Interviewer: What chemical problem does this site on the NADPH-dependent F420 reductase from Streptomyces niveus pose for a nanobody?

Designer: It mixes aromatic and aliphatic side chains with acidic and basic ones, so a binder must cover greasy surface without stranding charges. The binding labels here rest on how predicted structures score at the interface, so structures and outcomes alike are computed, not measured.

Interviewer: The target is MARKLSAAGHEVQVADARGPEAVPAVGGQRFDHPVHPFERVPELAELFASVPDETVVIDTTNYYPHLSGLIEAVENGQVESVRNAELLGRPVVKAWNAALAETQRTKGVPAGTPGRISIPVAANSQEARRVAMQLVDDTGFDPFDAGVLADSWRQQPMGPAYCTELPRDEMGPALAAADRAKDVRVRDSMMERFAALGDAPTLKDVVEMNRAAHC

The starting nanobody is QVQLVESGGGSVQAGGSLRLSCAASGNTSYIRTVGWFRQAPGKEREGVAALELIFMLKYYADSVKGRFTVSLDNAKNTVYLQMNSLKPEDTALYYCAATSESAETLEEALEGMDYWGQGTQVTVSA

This is the structural model for those sequences.
């Protein structure tokens, strides 16, 4: 993912579960840092303090309490990327958190292709949002302007937009249909829901289960 | 670094059961997939089961479906392989392995594992 982003002529740093893999980010170097999940974002603050202000920082992380344990502020409604921006001490763009890693790696297609998968992009800076949306398009997905960072809860696990591979014309309705209480209940039932898929679920099975959770 | 330690191997008669444990230590918050693999003498290593941790997806080789169950005890950072109705052909050295990548198939898990345990022997007598 980070390598696709650098091909658009922008320097982008990605704060995902694998840490920043910026090529070229700061002086054209890649960071060889451990992958950092959502609960370890505070450990990245010092690293990102040295990142130039003009560099767009993309937050691809997700909160999964079955992996991290409960984080009380997030359970009480703190928006995940708002928290991450505060912990990093700088603006972030929320993007790509709502697409499976395999989707991101294998399902990019040229602009204009029917059924092109849409990626919601939320940021407080209109310029940062525009830059990230251009990078989404350059990497083979339809960017969707998801508004300000405070609204990015609508793309968090397990809302209607989360890992559902929706085309652009379906993304807006899906984000609008997000419901905090319901989405948290679906998130907290993930183990039970996916156990029902039985043996050998496919990427398609996961996408269909996520879609079905909101029908 | 992640360290994986298998336990629970041993000898058992056909039709019996064993439970293997894979205890993980180190930077385990980065792990996204844990797999069980086995290698019989003179054979290639094969995937037996895998557990993807974000969606808790479980994958099994056809030869073990319905007999083996993978599960997680998150409090102990331990993944289990419950092996029931064991057959002599299940005799092998069993390994657990882990990666920071999600795997959506058993085949992907086989090719993407970053960390490996030392293995625990399972012997099933006729």
């Amino acid at each position: 993912m980070a390598r696709k982003l650098s091909a658009a002529g922008h320097e982008v740093q990605v704060a995902d579960a694998r840490g920043p893999e910026a090529v070229p980010a700061v002086g054209g170097q890649r960071f060889d840092h451990p992958v950092h999940p959502f609960e370890r974002v505070p450990e990245l603050a010092e690293l990102f303090a040295s990142v130039p202000d003009e560099t767009v920082v993309i937050d691809t992380t997700n909160y999964y309490p079955h992996l991290s344990g409960l984080i009380e502020a997030v359970e009480n409604g703190q928006v995940e990327s708002v928290r991450n921006a505060e912990l990093l001490g700088r603006p972030v763009v929320k993007a790509w958190n709502a697409a499976l890693a395999e989707t991101q790696r294998t399902k990019g297609v040229p602009a204009g292709t029917p059924g092109r998968i849409s990626i919601p992009v939320a940021a407080n800076s209109q310029e940062a949002r525009r830059v990230a949306m251009q990078l989404v398009d350059d990497t083979g997905f339809d960017p969707f302007d998801a508004g300000v960072l405070a609204d990015s809860w609508r793309q968090q696990p397990m809302g209607p937009a989360y890992c559902t591979e929706l085309p652009r014309d379906e993304m807006g309705p899906a984000l609008a249909a997000a419901d905090r209480a319901k989405d948290v209940r679906v998130r907290d039932s993930m183990m039970e829901r996916f156990a029902a898929l039985g043996d050998a679920p496919t990427l398609k099975d996961v996408v269909e289960m996520n879609r079905a959770a909101h029908c | 670094q992640v360290q994986l330690v298998e336990s629970g191997g041993g000898s058992v008669q056909a039709g019996g059961s064993l439970r293997l444990s894979c205890a993980a230590s180190g930077n385990t918050s980065y792990i996204r997939t844990v797999g069980w693999f086995r290698q019989a003498p003179g054979k290639e290593r094969e995937g037996v089961a895998a557990l993807e941790l974000i969606f808790m997806l479980k994958y099994y080789a056809d030869s073990v479906k319905g007999r083996f169950t993978v599960s997680l005890d998150n409090a102990k950072n331990t993944v289990y392989l419950q092996m029931n109705s064991l057959k002599p052909e299940d005799t092998a050295l069993y390994y657990c392995a882990a990666t920071s990548e999600s795997a959506e198939t058993l085949e992907e898990a086989l090719e993407g594992m970053d960390y490996w345990g030392q293995g625990t022997q399972v012997t099933v007598s006729a």

Numbering runs sequentially along each chain. What happens with S29W, R32I and E104L together?

Designer: Binder Ser29 hydrogen-bonds to target Arg40, Arg32 grazes target Pro37 and Leu67, and Glu104 lies against the like-charged target Glu102. Computed binding goes down. The mutant has no reliable placement, and the loss cannot be assigned to one substitution.

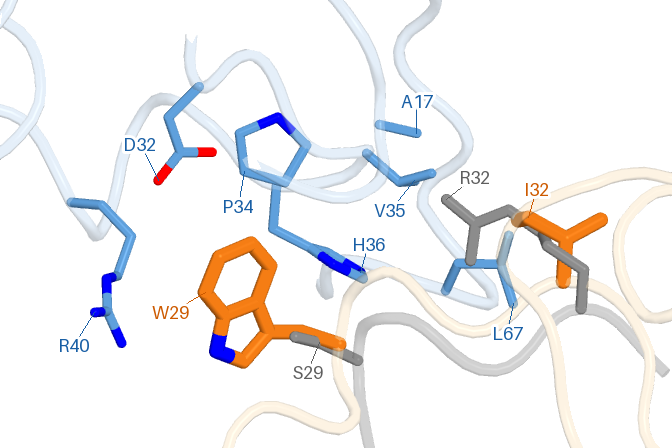
S29W and R32I near target His36, Arg40 and Leu67, with old side chains gray, new ones orange and target residues blue. Here and below, any dashes link polar atoms that lie close in one sampled model; the text goes by what most predictions agree on, which may be fewer bonds.

Interviewer: What about R32Y alone?

Designer: That replaces the CDR1 arginine at the edge of target Pro37 and Leu67. It is predicted to bind far worse, with no convincing docked arrangement. Such faint original contacts do not explain the drop.

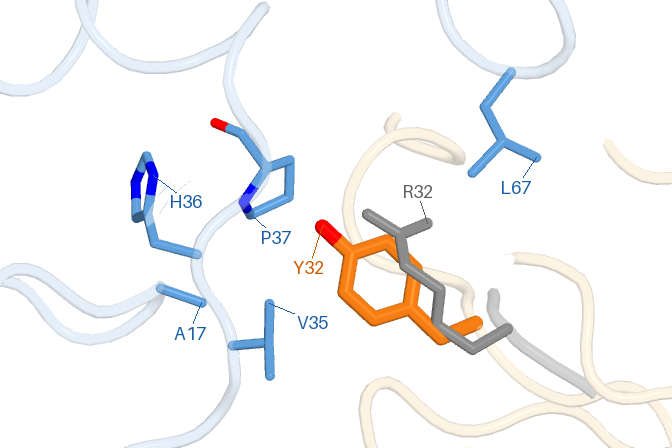
R32Y beside target His36, Pro37 and Leu67.

Interviewer: And R32Y with S29T and I54V?

Designer: Besides Arg32 and Ser29's bond to target Arg40, this changes CDR2 Ile54, which rests on target Tyr64 and makes a backbone hydrogen bond to His66. The modelled interface improves, and this becomes the working design.

The binder shifts. Tyr32 lies against target Pro37, Tyr64 and Leu67 and hydrogen-bonds to Glu39. Thr29 meets target Ser68, while Val54 keeps Tyr64 but loses the His66 bond. Binder Leu53, Met56 and Lys58 gain contacts, and Tyr30 and Leu57 shed some. Since tyrosine fares badly alone, one or both companions probably permit a pose that suits its ring and hydroxyl.

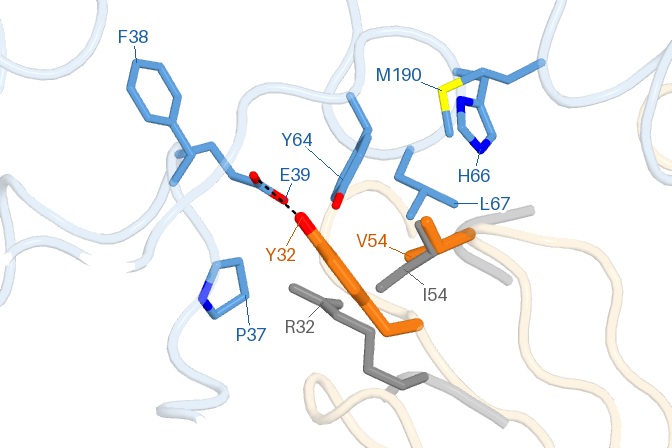
I54V and R32Y among target Pro37, Glu39, Tyr64 and Leu67.

Interviewer: How do F55M, T99L and E101D fare?

Designer: Binder Phe55 nestles among target Leu100, Tyr162, Met190, Phe194 and Val206. Thr99 has no lasting contact, and Glu101 forms a salt bridge with target Arg18. The mutant comes out far behind in the prediction and lacks a dependable pose. Losing the ring from that hydrophobic pocket is a plausible cause, though the other substitutions may contribute.

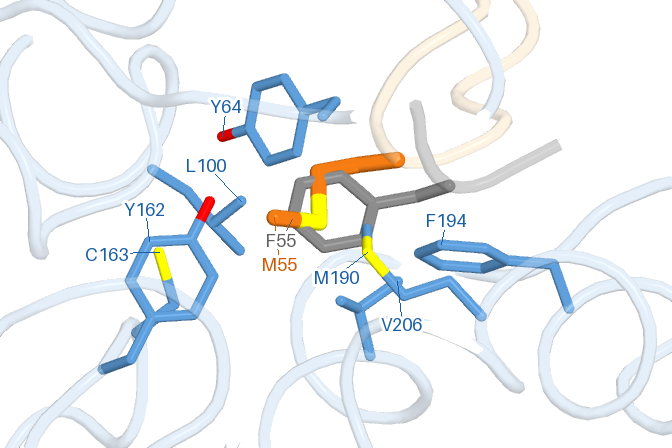
F55M among target Leu100, Tyr162, Met190, Phe194 and Val206.

Interviewer: What do S100D and E101I do in CDR3?

Designer: Binder Ser100 touches target Pro37 and hydrogen-bonds to Arg40, while Glu101 pairs with target Arg18. Computed binding goes up, so both join the working design.

Asp100 keeps Pro37 and forms a salt bridge with Arg40. Ile101 gives up the Arg18 bridge and leans on target Pro34. The acid in effect moves one position along, and a charge pair beside a nonpolar contact may fit better, but neither substitution can take the credit alone.

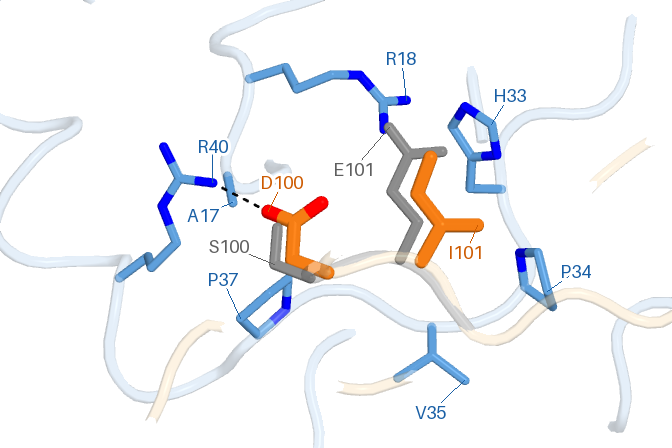
S100D and E101I near target Arg18, Pro34, Pro37 and Arg40.

Interviewer: Suppose we make Y32N and I101N.

Designer: Binder Tyr32 covers target Pro37, Tyr64 and Leu67 and bonds to Glu39, and Ile101 sits on target Pro34. The pair is predicted to be very harmful, leaving the binder's position uncertain. Small, polar asparagines probably cannot replace that nonpolar coverage, although their separate effects are unknown.

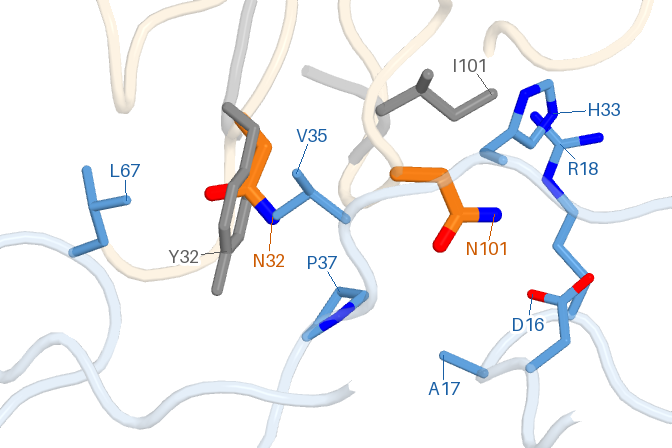
Y32N and I101N near target Arg18, Pro37 and Leu67.

Interviewer: What does D100E do?

Designer: It lengthens the acid that touches target Pro37 and pairs with Arg40. The modelled interface deteriorates. Glu100 retains the salt bridge but loses Pro37, and binder Glu104 loses its hydrogen bond to the backbone of target Ala101. The charge is unchanged, so the shorter reach of aspartate likely seats the loop better.

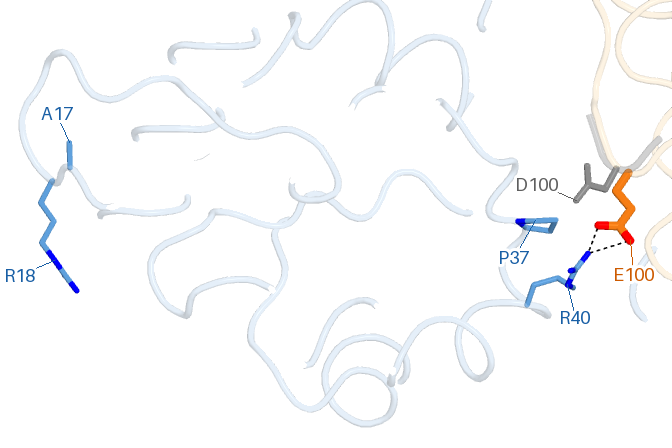
D100E beside target Pro37 and Arg40.

Interviewer: And F55E?

Designer: This removes the ring surrounded by target Leu100, Tyr162, Met190, Phe194 and Val206. Computed binding falls sharply, and no trustworthy complex emerges. A carboxylate there would give up water with little compensation. Taken with the methionine mutant, this suggests the pocket prefers a large, flat hydrophobe.

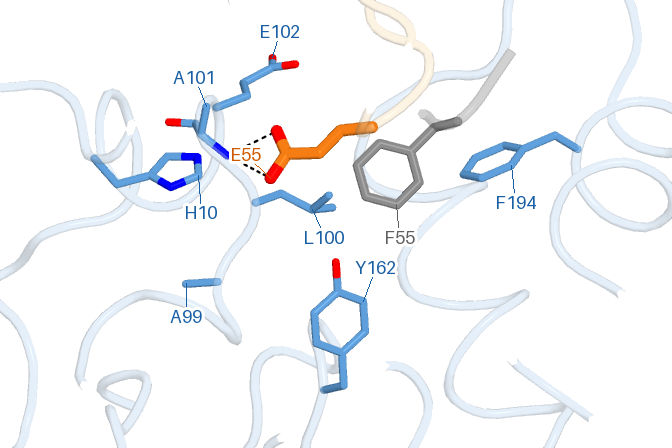
F55E with target Leu100, Glu102, Tyr162 and Phe194.

Interviewer: What about L53Y?

Designer: Binder Leu53 touches target Leu67 and makes a backbone hydrogen bond to His66. The mutant is predicted to bind worse. Tyr53 preserves both interactions, and binder Leu57 even gains target Val206, so the contacts offer no explanation.

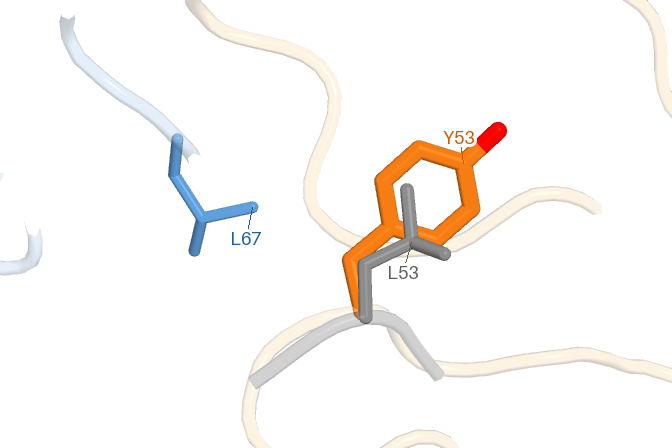
L53Y next to target Leu67.

Interviewer: How about V54L, L57V and I101M?

Designer: Binder Val54 rests against target Tyr64 and Leu67, Leu57 against Pro201 and Leu203, and Ile101 against Pro34. This mutant falls far behind in the prediction, without a well-defined binding mode. All three positions stay hydrophobic, so shape probably matters at one or more of them.

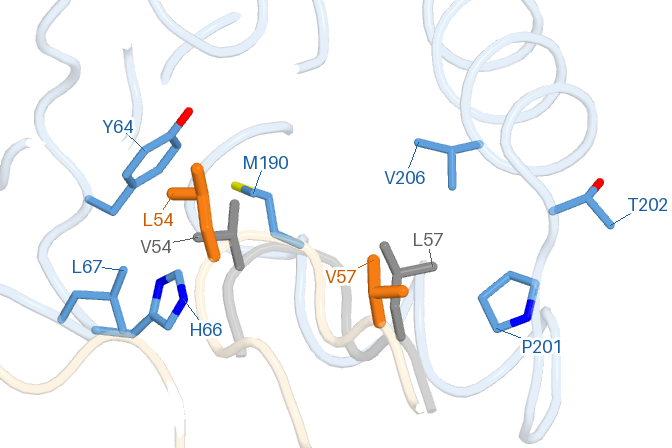
V54L and L57V near target Tyr64, Leu67, Pro201 and Val206.

Interviewer: What happens with E104P?

Designer: In the working design, binder Glu104 hydrogen-bonds to the backbone of target Ala101 and Glu102 and touches both, along with Leu203, despite the like charge on Glu102. Proline is predicted to be very harmful, and the docking becomes unreliable. It lacks the carboxylate to accept those bonds and may also distort CDR3.

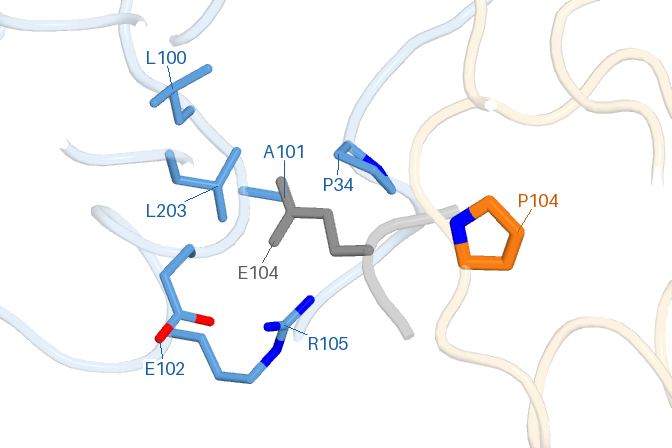
E104P, laid onto the earlier design's pose, near target Ala101, Glu102 and Leu203.

Interviewer: And E104Y?

Designer: It replaces the same acid at target Ala101 and Glu102. Computed binding goes down steeply, with no settled pose. Tyrosine does not constrain the backbone as proline does, so losing glutamate is the likelier shared cause. A carboxylate accepts hydrogen bonds from backbone NH groups well, which may outweigh the nearby repulsion.

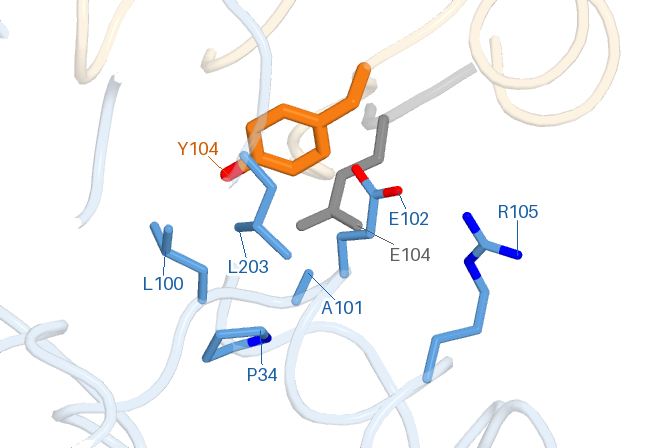
E104Y near target Ala101, Glu102 and Arg105.

Interviewer: What if Y30E accompanies E104K?

Designer: Binder Tyr30 lies on target Arg40 and hydrogen-bonds to Glu43, while Glu104 holds the target backbone at Ala101 and Glu102. The modelled interface deteriorates badly, and no pose is credible. Lysine might complement target Glu102, but it cannot accept hydrogen bonds through its charged tip. Y30E may add to the damage.

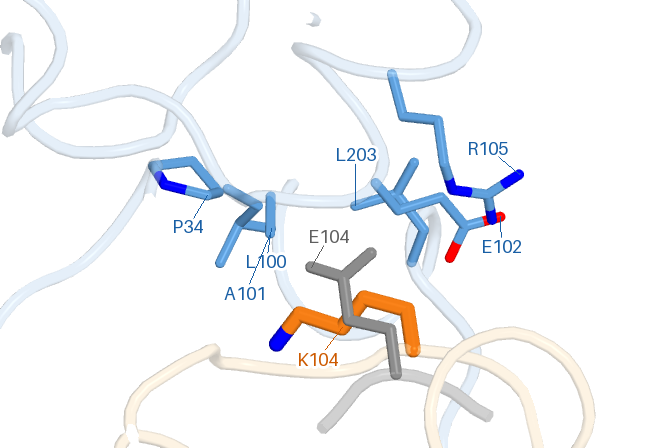
E104K near target Ala101, Glu102 and Arg105.

Interviewer: And T29Y with E104Y?

Designer: Binder Thr29 touches target Ser68, and Glu104 makes those same backbone bonds. The combination is predicted to bind far worse and finds no clear placement. E104Y does that by itself, so we learn only that Tyr29 does not rescue it.

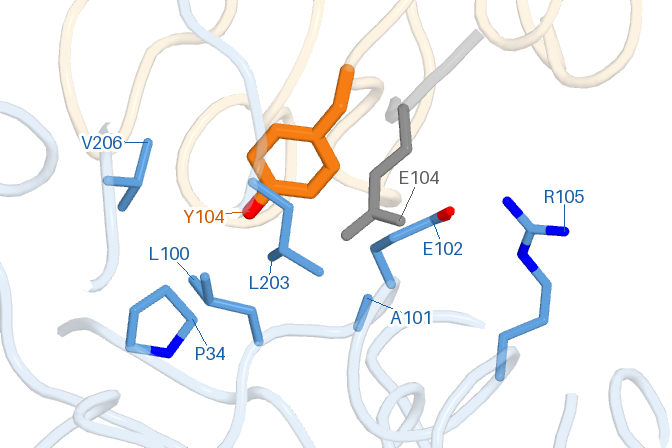
E104Y with target Ala101, Glu102, Leu203 and Val206.

Interviewer: What does Y30S do?

Designer: It removes the ring that meets target Arg40 and bonds to Glu43. The mutant comes out ahead in the prediction and becomes the working design. Ser30 hydrogen-bonds to target Glu39, and its backbone bonds to that of target Leu67, while binder Glu104 loses its touch on Leu203. The smaller side chain may let CDR1 approach closely enough for that backbone pairing.

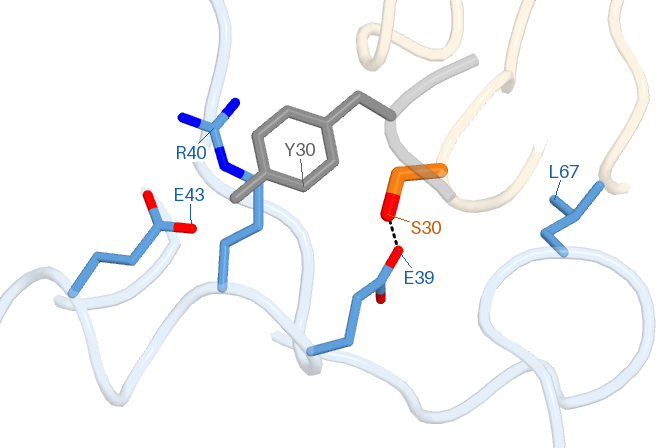
Y30S among target Glu39, Arg40, Glu43 and Leu67.

Interviewer: What about E108S?

Designer: Binder Glu108, in CDR3, has no persistent target contact. Computed binding goes down. Ser108 makes no lasting contact either, but binder Val54 loses target Leu67, Ile101 loses Pro34, and Glu104 loses a salt bridge it has with Arg105 in the working design. The effect seems indirect, perhaps through loop shape.

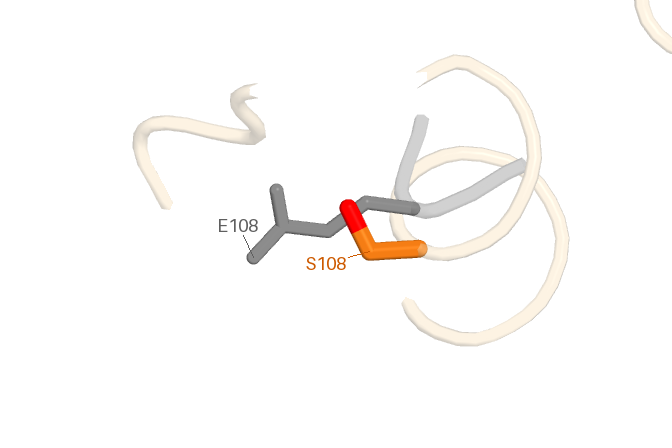
E108S, with no target residue close enough to be drawn.

Interviewer: Which design is best overall?

Designer: The one carrying S29T, Y30S, R32Y, I54V, S100D and E101I. It is predicted to bind far better than the start, with a confidently modelled interface. Its sequence is QVQLVESGGGSVQAGGSLRLSCAASGNTTSIYTVGWFRQAPGKEREGVAALELVFMLKYYADSVKGRFTVSLDNAKNTVYLQMNSLKPEDTALYYCAATDISAETLEEALEGMDYWGQGTQVTVSA

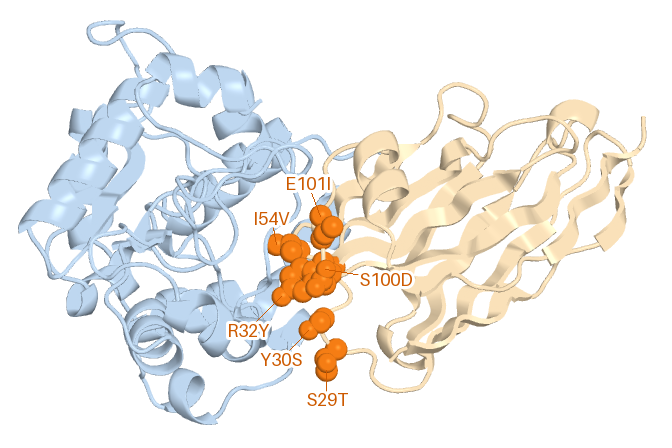
The final complex, with the target pale blue, the binder pale orange and side chains that differ from the start as orange spheres.

Interviewer: So what does this target want from a binder?

Designer: The predictions favor phenylalanine at binder position 55, filling the pocket of target Leu100, Tyr162, Met190, Phe194 and Val206. Leu53, Val54, Met56 and Leu57 extend the nonpolar coverage, and Lys58 pairs with target Asp199. In CDR1 they favor a small serine at 30 and, in the company of Thr29 and Val54, a tyrosine at 32, with both Ser30 and Tyr32 bonding to target Glu39.

In CDR3 they favor a short acid at 100 for target Arg40, alongside isoleucine at 101 on Pro34, and glutamate at 104 for the backbone of target Ala101 and Glu102 and the charge of Arg105. They disfavor an acid at 55, tyrosine at 53, a longer acid at 100 and every replacement tried for Glu104. They also caution against treating hydrophobic residues as interchangeable, or assuming that a residue outside the interface, such as Glu108, is free to change.